Substitutions in a nanobody against a Fic/DOC family protein

The target is a Fic/DOC family protein from Corynebacterium cystitidis.

Target sequence: MIVGDGWTHYYYPGTRLLKNKLGLRDPDELSRAEVALSAVRAATYRDKYRPTSFTFETMAHMHRWLFQDIYDWAGQVRTGPRTGVVVKEHDGKPQAYLPWSRLYTAVDYQFGMLADEHFLQHLGREELVGRLAFHWAEINLIHPFREGNRRTQLLFFSELLDRAGYELHLERLRFGNPEREEFIAARFEAMRTAESSRLESLLARLISAEDWE

Starting nanobody, numbered sequentially along the chain: QVQLVESGGGSVQAGGSLRLSCAASGTRYRIPAMGWFRQAPGKEREGVAALIHPLGLTYYADSVKGRFTVSLDNAKNTVYLQMNSLKPEDTALYYCAAGQSLLLNGLLEKLYAYWGQGTQVTVSA

Computed backbone of the complex, before any changes:
């Protein structure tokens, strides 16, 4: 049982630095190592795995795969904060994620909905993009992991799209590209307002049919 | 697609009660959010009461807290608004609404993609 707020235990005592398997105590060193190691894991996921279902267990496995070299909590749902909420700021506006107390029920419900929709397989392109934007925005709101939610979402939906016959052009979302910032903004807008049309439009531009017939 | 059919509106004297019903049908998707909105003459539409049933969350406008109760009958796929201690200020066209989002502000109109035609509630002094 985790005592207290379920959140402070993630940090080295007296700091805001995440405990890590590398023993790193400098935030810039941790950030660089995290980016480099998770990128290698993302690039090699398909060498070992070809998922046929896109459940929360699938997403948690992807999180573990991406972050197992870095964090002991890789693949685990966040344990807090047990009071209050995670807040991130975008364009000077704070945005709250789902409180921990609702987390397990929301995960079960949202991934159940995705399963009811057959993991978006065999949809026409227009319907696919709309449902993709909806599910992505809701899963982003849920925010089930302590860190690495965006990179895990990118892998999860890239593999889902691949099975549906589409390529998600992840190279266009690299740091420094304008579409990366647009993607971040569109997800926050959908999360803040339930309006997913901006996210839909961007996703329509980022996916293409795979050339594998 | 999703169809929402309201019933139970009408005229009542101040202090009286009414129960609104909204039956949902025709959905291909799960509908976790159900809400009641109202629009009085000359005013903007406002959220009255809502529930996000998988999360066990209910929401009420301050003006109706303690007087109105939202509830769901899963067996009938029907949401209710029990309105007690009605006041002339409650006179409005009442809409049932349904949405797919689990957002934590259930009275936000933009969460709701599906709307009923509305049922009139008139409370006389």

Nothing here comes from experiment: the structures and the effects on binding are all computational predictions.

Trial 1. With Y to R at position 29 and S to M at position 101, the binder is predicted to hold the target much more loosely than the starting design, our current lead. In the lead, Y29 of CDR1 lies against target E117 and R131 and hydrogen-bonds to target E127, while S101 of CDR3 hydrogen-bonds to target E138. The variant cannot be placed reliably on the target, and I cannot tell which substitution is responsible.

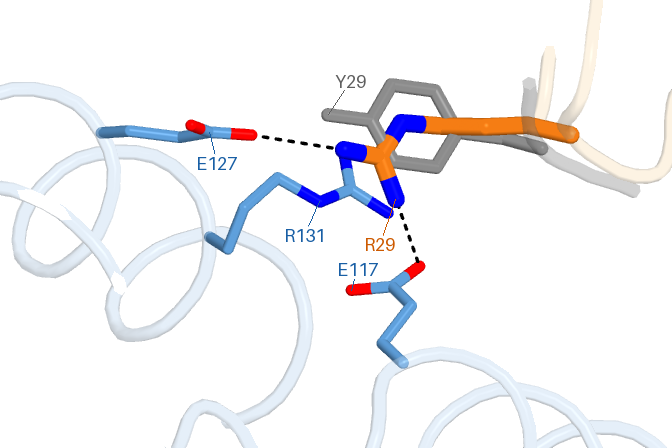
Y to R at position 29, with the old side chain in gray, the new one in orange, and target E117, E127 and R131 in blue. Each close-up shows one of several predicted models, with close polar atoms joined by dashes; the description keeps to bonds found in a majority of the models.

Trial 2. I expect L to N at position 102, together with L to I at position 111, to weaken binding greatly. Binder L102 rests on target A106 and Y109, its backbone hydrogen-bonded to target E138, whereas binder L111 only grazes target A194. No dependable model of the complex emerges. I suspect the polar amide is a poor replacement for leucine on that hydrophobic patch, though the two substitutions are not separated.

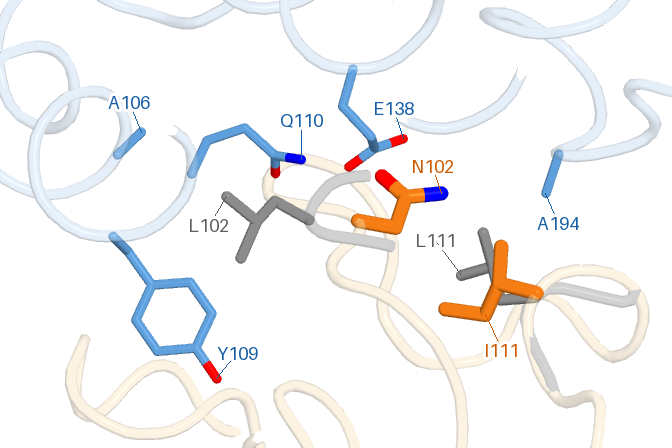
L to N at position 102 and L to I at position 111, overlaid on the earlier design's pose, with target A106, Y109, Q110, E138 and A194.

Trial 3. The variant with Y to H at position 29 is expected to bind more weakly than the current lead. Histidine stays against target E117 and forms a hydrogen bond to it, but gives up the tyrosine's contacts with target E127 and R131. That exchange alone does not tell us whether the lost contacts matter or histidine is simply unwelcome here.

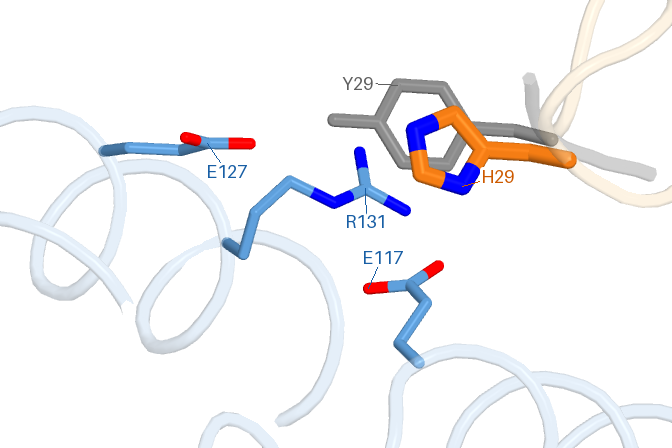
Y to H at position 29, beside target E117, E127 and R131.

Trial 4. Set against the current lead, Q to L at position 100 is judged worse in predicted binding. Leucine keeps the packing against target F134 but cannot make the glutamine's hydrogen bond to target R131, so a polar tip may be useful here. Elsewhere, binder R30 leaves target G112 and binder L104 leaves target P99, although binder L111 settles onto target T193 and A194.

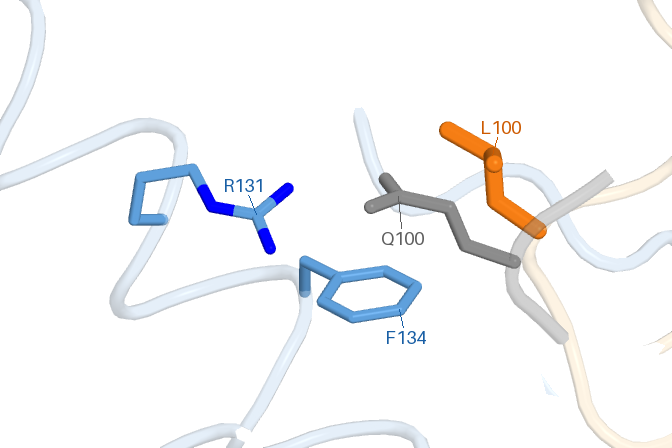
Q to L at position 100, with target R131 and F134.

Trial 5. As for Y to F at position 29, the modelled binding is about that of the current lead, which stays in place. Without the hydroxyl, the hydrogen bond to target E127 goes, and the ring only brushes target E117. Among other shifts, binder R28 loses its salt bridge to target E127, while binder K110 gains one to target E195. Either these CDR1 contacts contribute little, or gains elsewhere offset them.

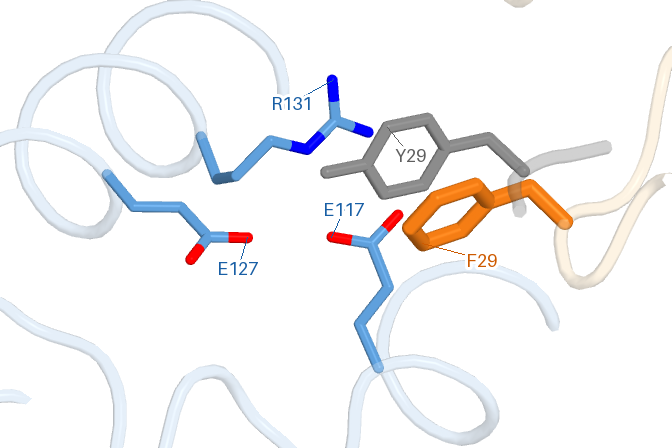
Y to F at position 29, near target E117, E127 and R131.

Trial 6. The prediction is that P to L at position 54 weakens binding. This CDR2 proline sits against target Y109, and leucine reaches target T105 as well. Binder Q100 and K110 pick up contacts, but binder R28 and Y29 both let go of target E127. The larger side chain may be nudging the binder into a less favorable seat.

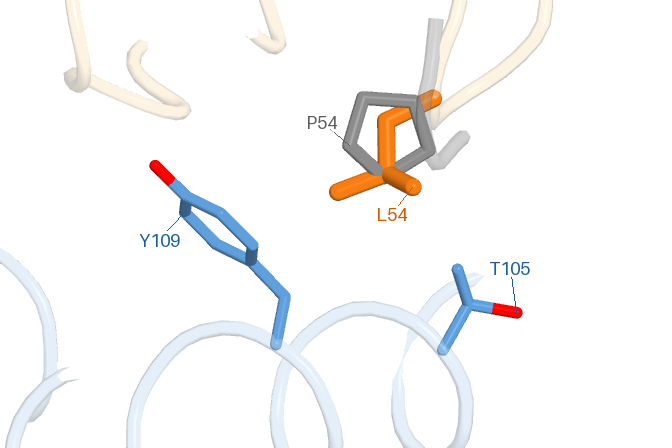
P to L at position 54, with target T105 and Y109.

Trial 7. The variant with Y to A at position 29 and H to I at position 53 is expected to bind on par with the current lead, and is not kept. Neither new residue makes a lasting contact, and binder H53 only skims target Y109 to begin with. Again the salt bridge from binder R28 to target E127 gives way to one from binder K110 to target E195. At least in this pairing, the ring at position 29 appears dispensable, which leaves the histidine result unexplained.

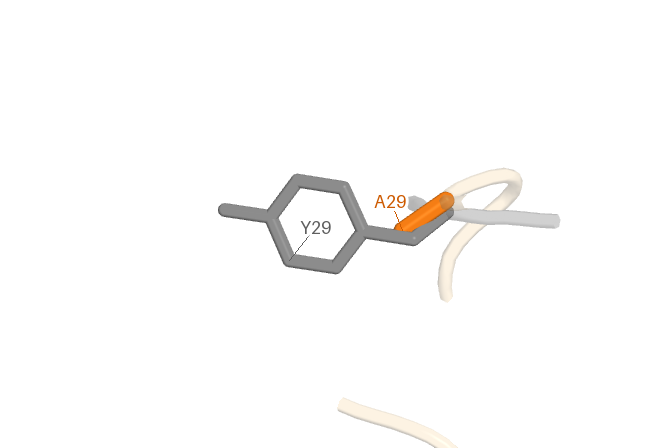
Y to A at position 29, with the old binder overlaid on the new pose and no target residue near enough to draw.

Trial 8. Compared with the current lead, L to I at position 55 comes out far worse in computed binding. Both residues touch target T105 and A106 and keep a backbone hydrogen bond to target R102, but only leucine also packs against that arginine. Isoleucine branches closer to the backbone, so shape probably matters more here than hydrophobicity alone. Still, the penalty is large for so modest a visible change.

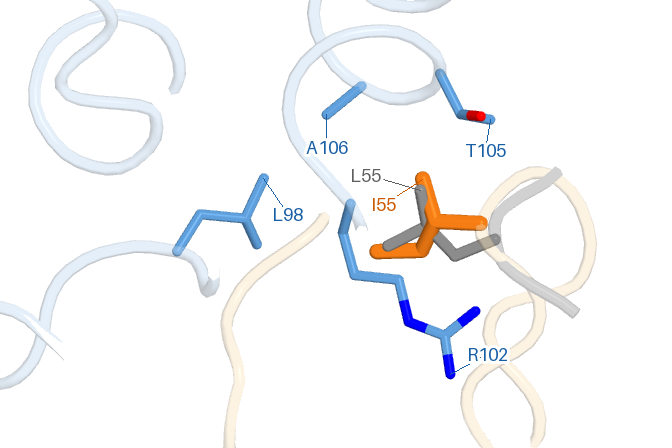
L to I at position 55, among target L98, R102, T105 and A106.

Trial 9. With L to D at position 102, the binder is predicted to grip the target far more loosely. The leucine's seat on target A106 and Y109 is now offered a carboxylate, and no trustworthy bound arrangement is found. Burying a negative charge, especially near target E138, would plausibly be costly. This single substitution also supports my suspicion about asparagine in trial 2.

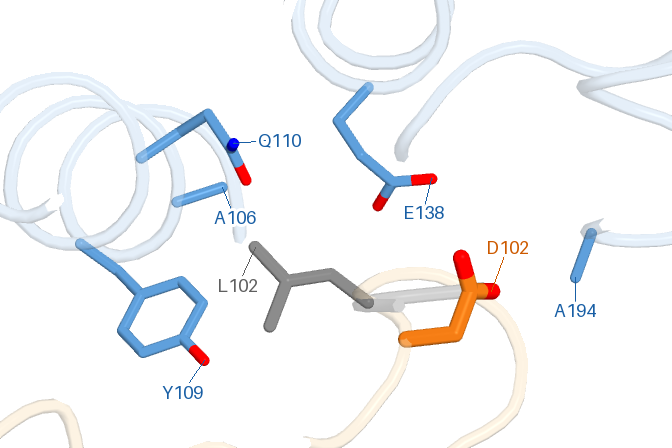
L to D at position 102, with target A106, Y109, Q110, E138 and A194.

Trial 10. I expect L to A at position 104 to weaken binding. The leucine leans on L98 and P99 in a target loop, and alanine makes no persistent contact. Nothing else changes at the interface, so lost hydrophobic packing is the simplest reading.

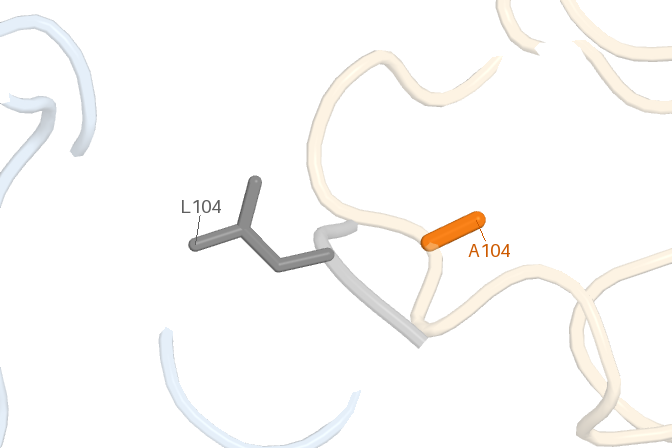
L to A at position 104, with the old binder overlaid on the new pose and no target residue within drawing distance.

Trial 11. The variant with G to D at position 56 and L to N at position 103 is expected to bind more strongly, and it becomes the current lead. Position 56 has no stable contact either way. At 103, packing against target L141 and A194 is traded for a hydrogen bond to the backbone of target M191. Binder L111 also comes to rest on target T193 and A194, while hydrogen bonds from binder R30 to target Y109 and from binder Q100 to target R131 drop out. An amide satisfying a backbone group is an attractive explanation, but neither substitution is tested alone.

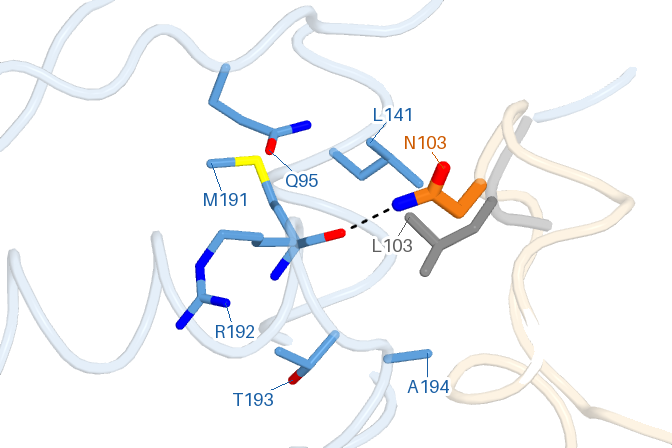
L to N at position 103, with target Q95, L141 and M191 through A194.

Trial 12. Weighed against this new lead, L to F at position 102 gives poorer predicted binding. Phenylalanine preserves both the packing on target A106 and Y109 and the backbone hydrogen bond to target E138. The rest of CDR3 rearranges, gaining some contacts while binder L104 loses target L98 and binder L111 loses target T193. I infer that the site wants a hydrophobic group of about leucine's size.

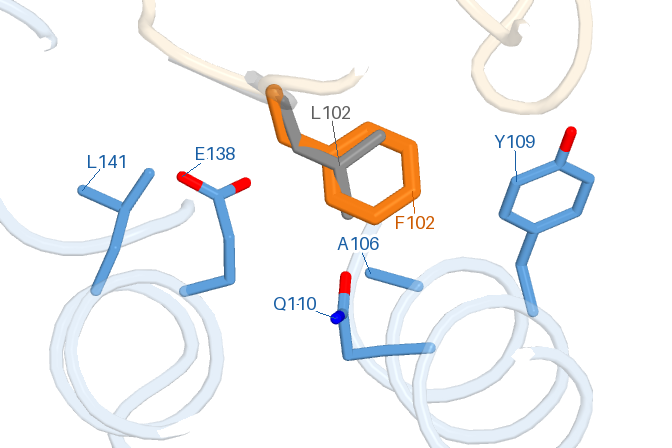
L to F at position 102, with target A106, Y109, Q110, E138 and L141.

Trial 13. For S to T at position 101 plus N to V at position 103, the modelled binding is much looser. Threonine touches target E138 and A194 but, despite its hydroxyl, lacks the serine's hydrogen bond to that glutamate. Valine loses the bond to the backbone of target M191 and scarcely reaches target L141. Losing both polar anchors probably explains the drop, though I cannot apportion it.

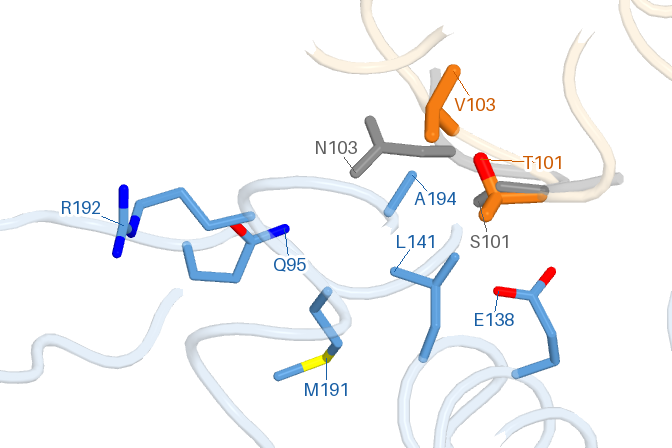
S to T at position 101 and N to V at position 103, with target E138, L141, M191 and A194.

Trial 14. The prediction is that L to V at position 57 strengthens binding, so valine joins the current lead. Either side chain lies against target R102. Farther off, binder R30 regains its hydrogen bond to the backbone of target Y109, and binder Q100 regains its bond to target R131. The smaller residue may let the binder settle better, but the local contact does not show why.

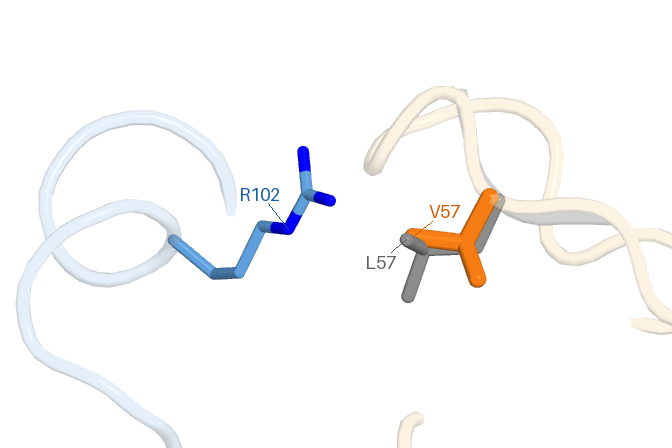
L to V at position 57, beside target R102.

Trial 15. The variant with P to V at position 54 is expected to show weaker binding than the current lead. Valine meets target Y109 just as proline does, so the contacts offer no explanation. Since leucine also loses here, proline's constrained backbone may be helping to shape CDR2.

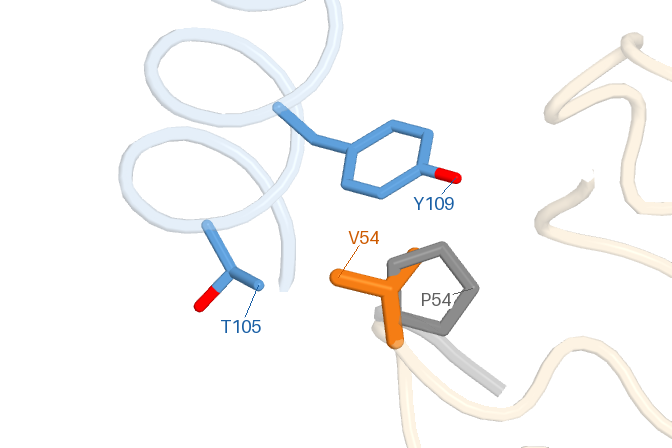
P to V at position 54, with target T105 and Y109.

Trial 16. Next to the current lead, K to S at position 110 is judged better in computed binding, and it is carried forward. The lysine makes only glancing contact with target T193. Serine hydrogen-bonds to that residue's backbone and nestles against target E195. A short hydroxyl side chain seems to fit this target loop better than a long, flexible cation, even with a glutamate close by.

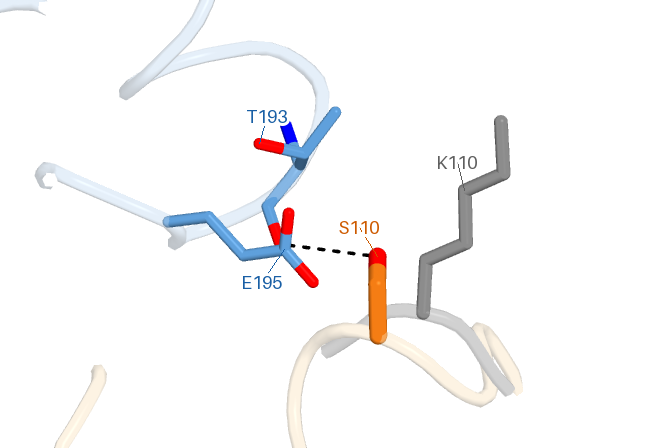
K to S at position 110, with target T193 and E195.

Trial 17. With R to S at position 30, predicted binding is about unchanged, and the current lead keeps its arginine. That arginine lies along target Y109, G112 and M113, hydrogen-bonds to the backbone of the first two, and forms a salt bridge with target D116. Serine only packs against and hydrogen-bonds to target Y109. Binder Q100 and S110 also lose their hydrogen bonds, while binder L111 gains contact with target T193. The contacts do not explain why so much can go at no apparent cost.

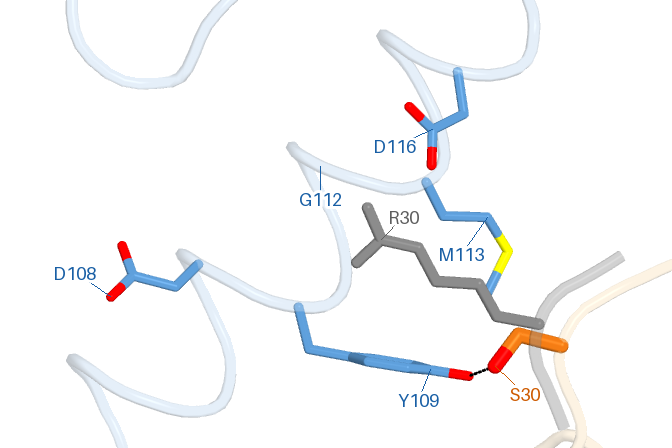
R to S at position 30, with target D108, Y109, G112, M113 and D116.

Trial 18. I expect R to H at position 30, combined with P to V at position 54, to weaken binding. Histidine still touches target Y109 and M113, but loses the backbone hydrogen bonds and replaces the salt bridge to target D116 with a hydrogen bond. Valine remains against target Y109. Because that valine is unfavorable by itself in trial 15, the histidine need not be to blame.

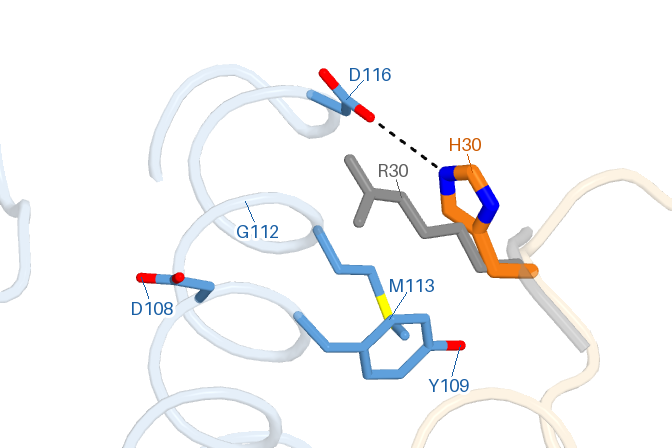
R to H at position 30, with target D108, Y109, G112, M113 and D116.

The best design is the lead from trial 16, carrying G to D at position 56, L to V at position 57, L to N at position 103 and K to S at position 110. It is predicted to bind far better than the starting nanobody, and its interface is modelled with confidence.

Final sequence: QVQLVESGGGSVQAGGSLRLSCAASGTRYRIPAMGWFRQAPGKEREGVAALIHPLDVTYYADSVKGRFTVSLDNAKNTVYLQMNSLKPEDTALYYCAAGQSLNLNGLLESLYAYWGQGTQVTVSA

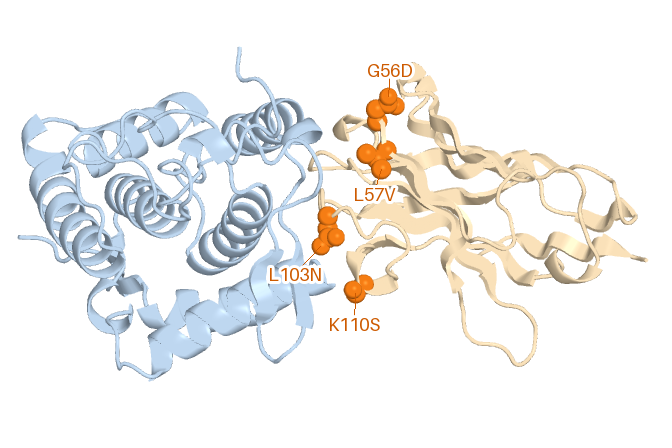
The whole final complex, with the target in pale blue, the binder in pale orange and the side chains that differ from the start as orange spheres.

Against this target, the predictions favor well-fitted aliphatic side chains: binder L55 on target R102, T105 and A106, binder L102 on target A106 and Y109, and binder L104 on target L98 and P99. In CDR2 they also prefer proline at 54 and valine over leucine at 57. Around that core they favor neutral hydrogen-bonding residues, with binder Q100 reaching target R131 and binder S110 reaching the backbone of target T193. Binder S101 at target E138 and binder N103 at the backbone of target M191 fit the same pattern, although they, like binder D56, are tested only in paired substitutions.

The predictions argue against isoleucine at 55, a polar, acidic or bulky aromatic residue at 102, alanine at 104 and leucine at 100. CDR1 appears more forgiving than its contacts suggest, accepting phenylalanine at 29 and serine at 30, though histidine at 29 is best avoided.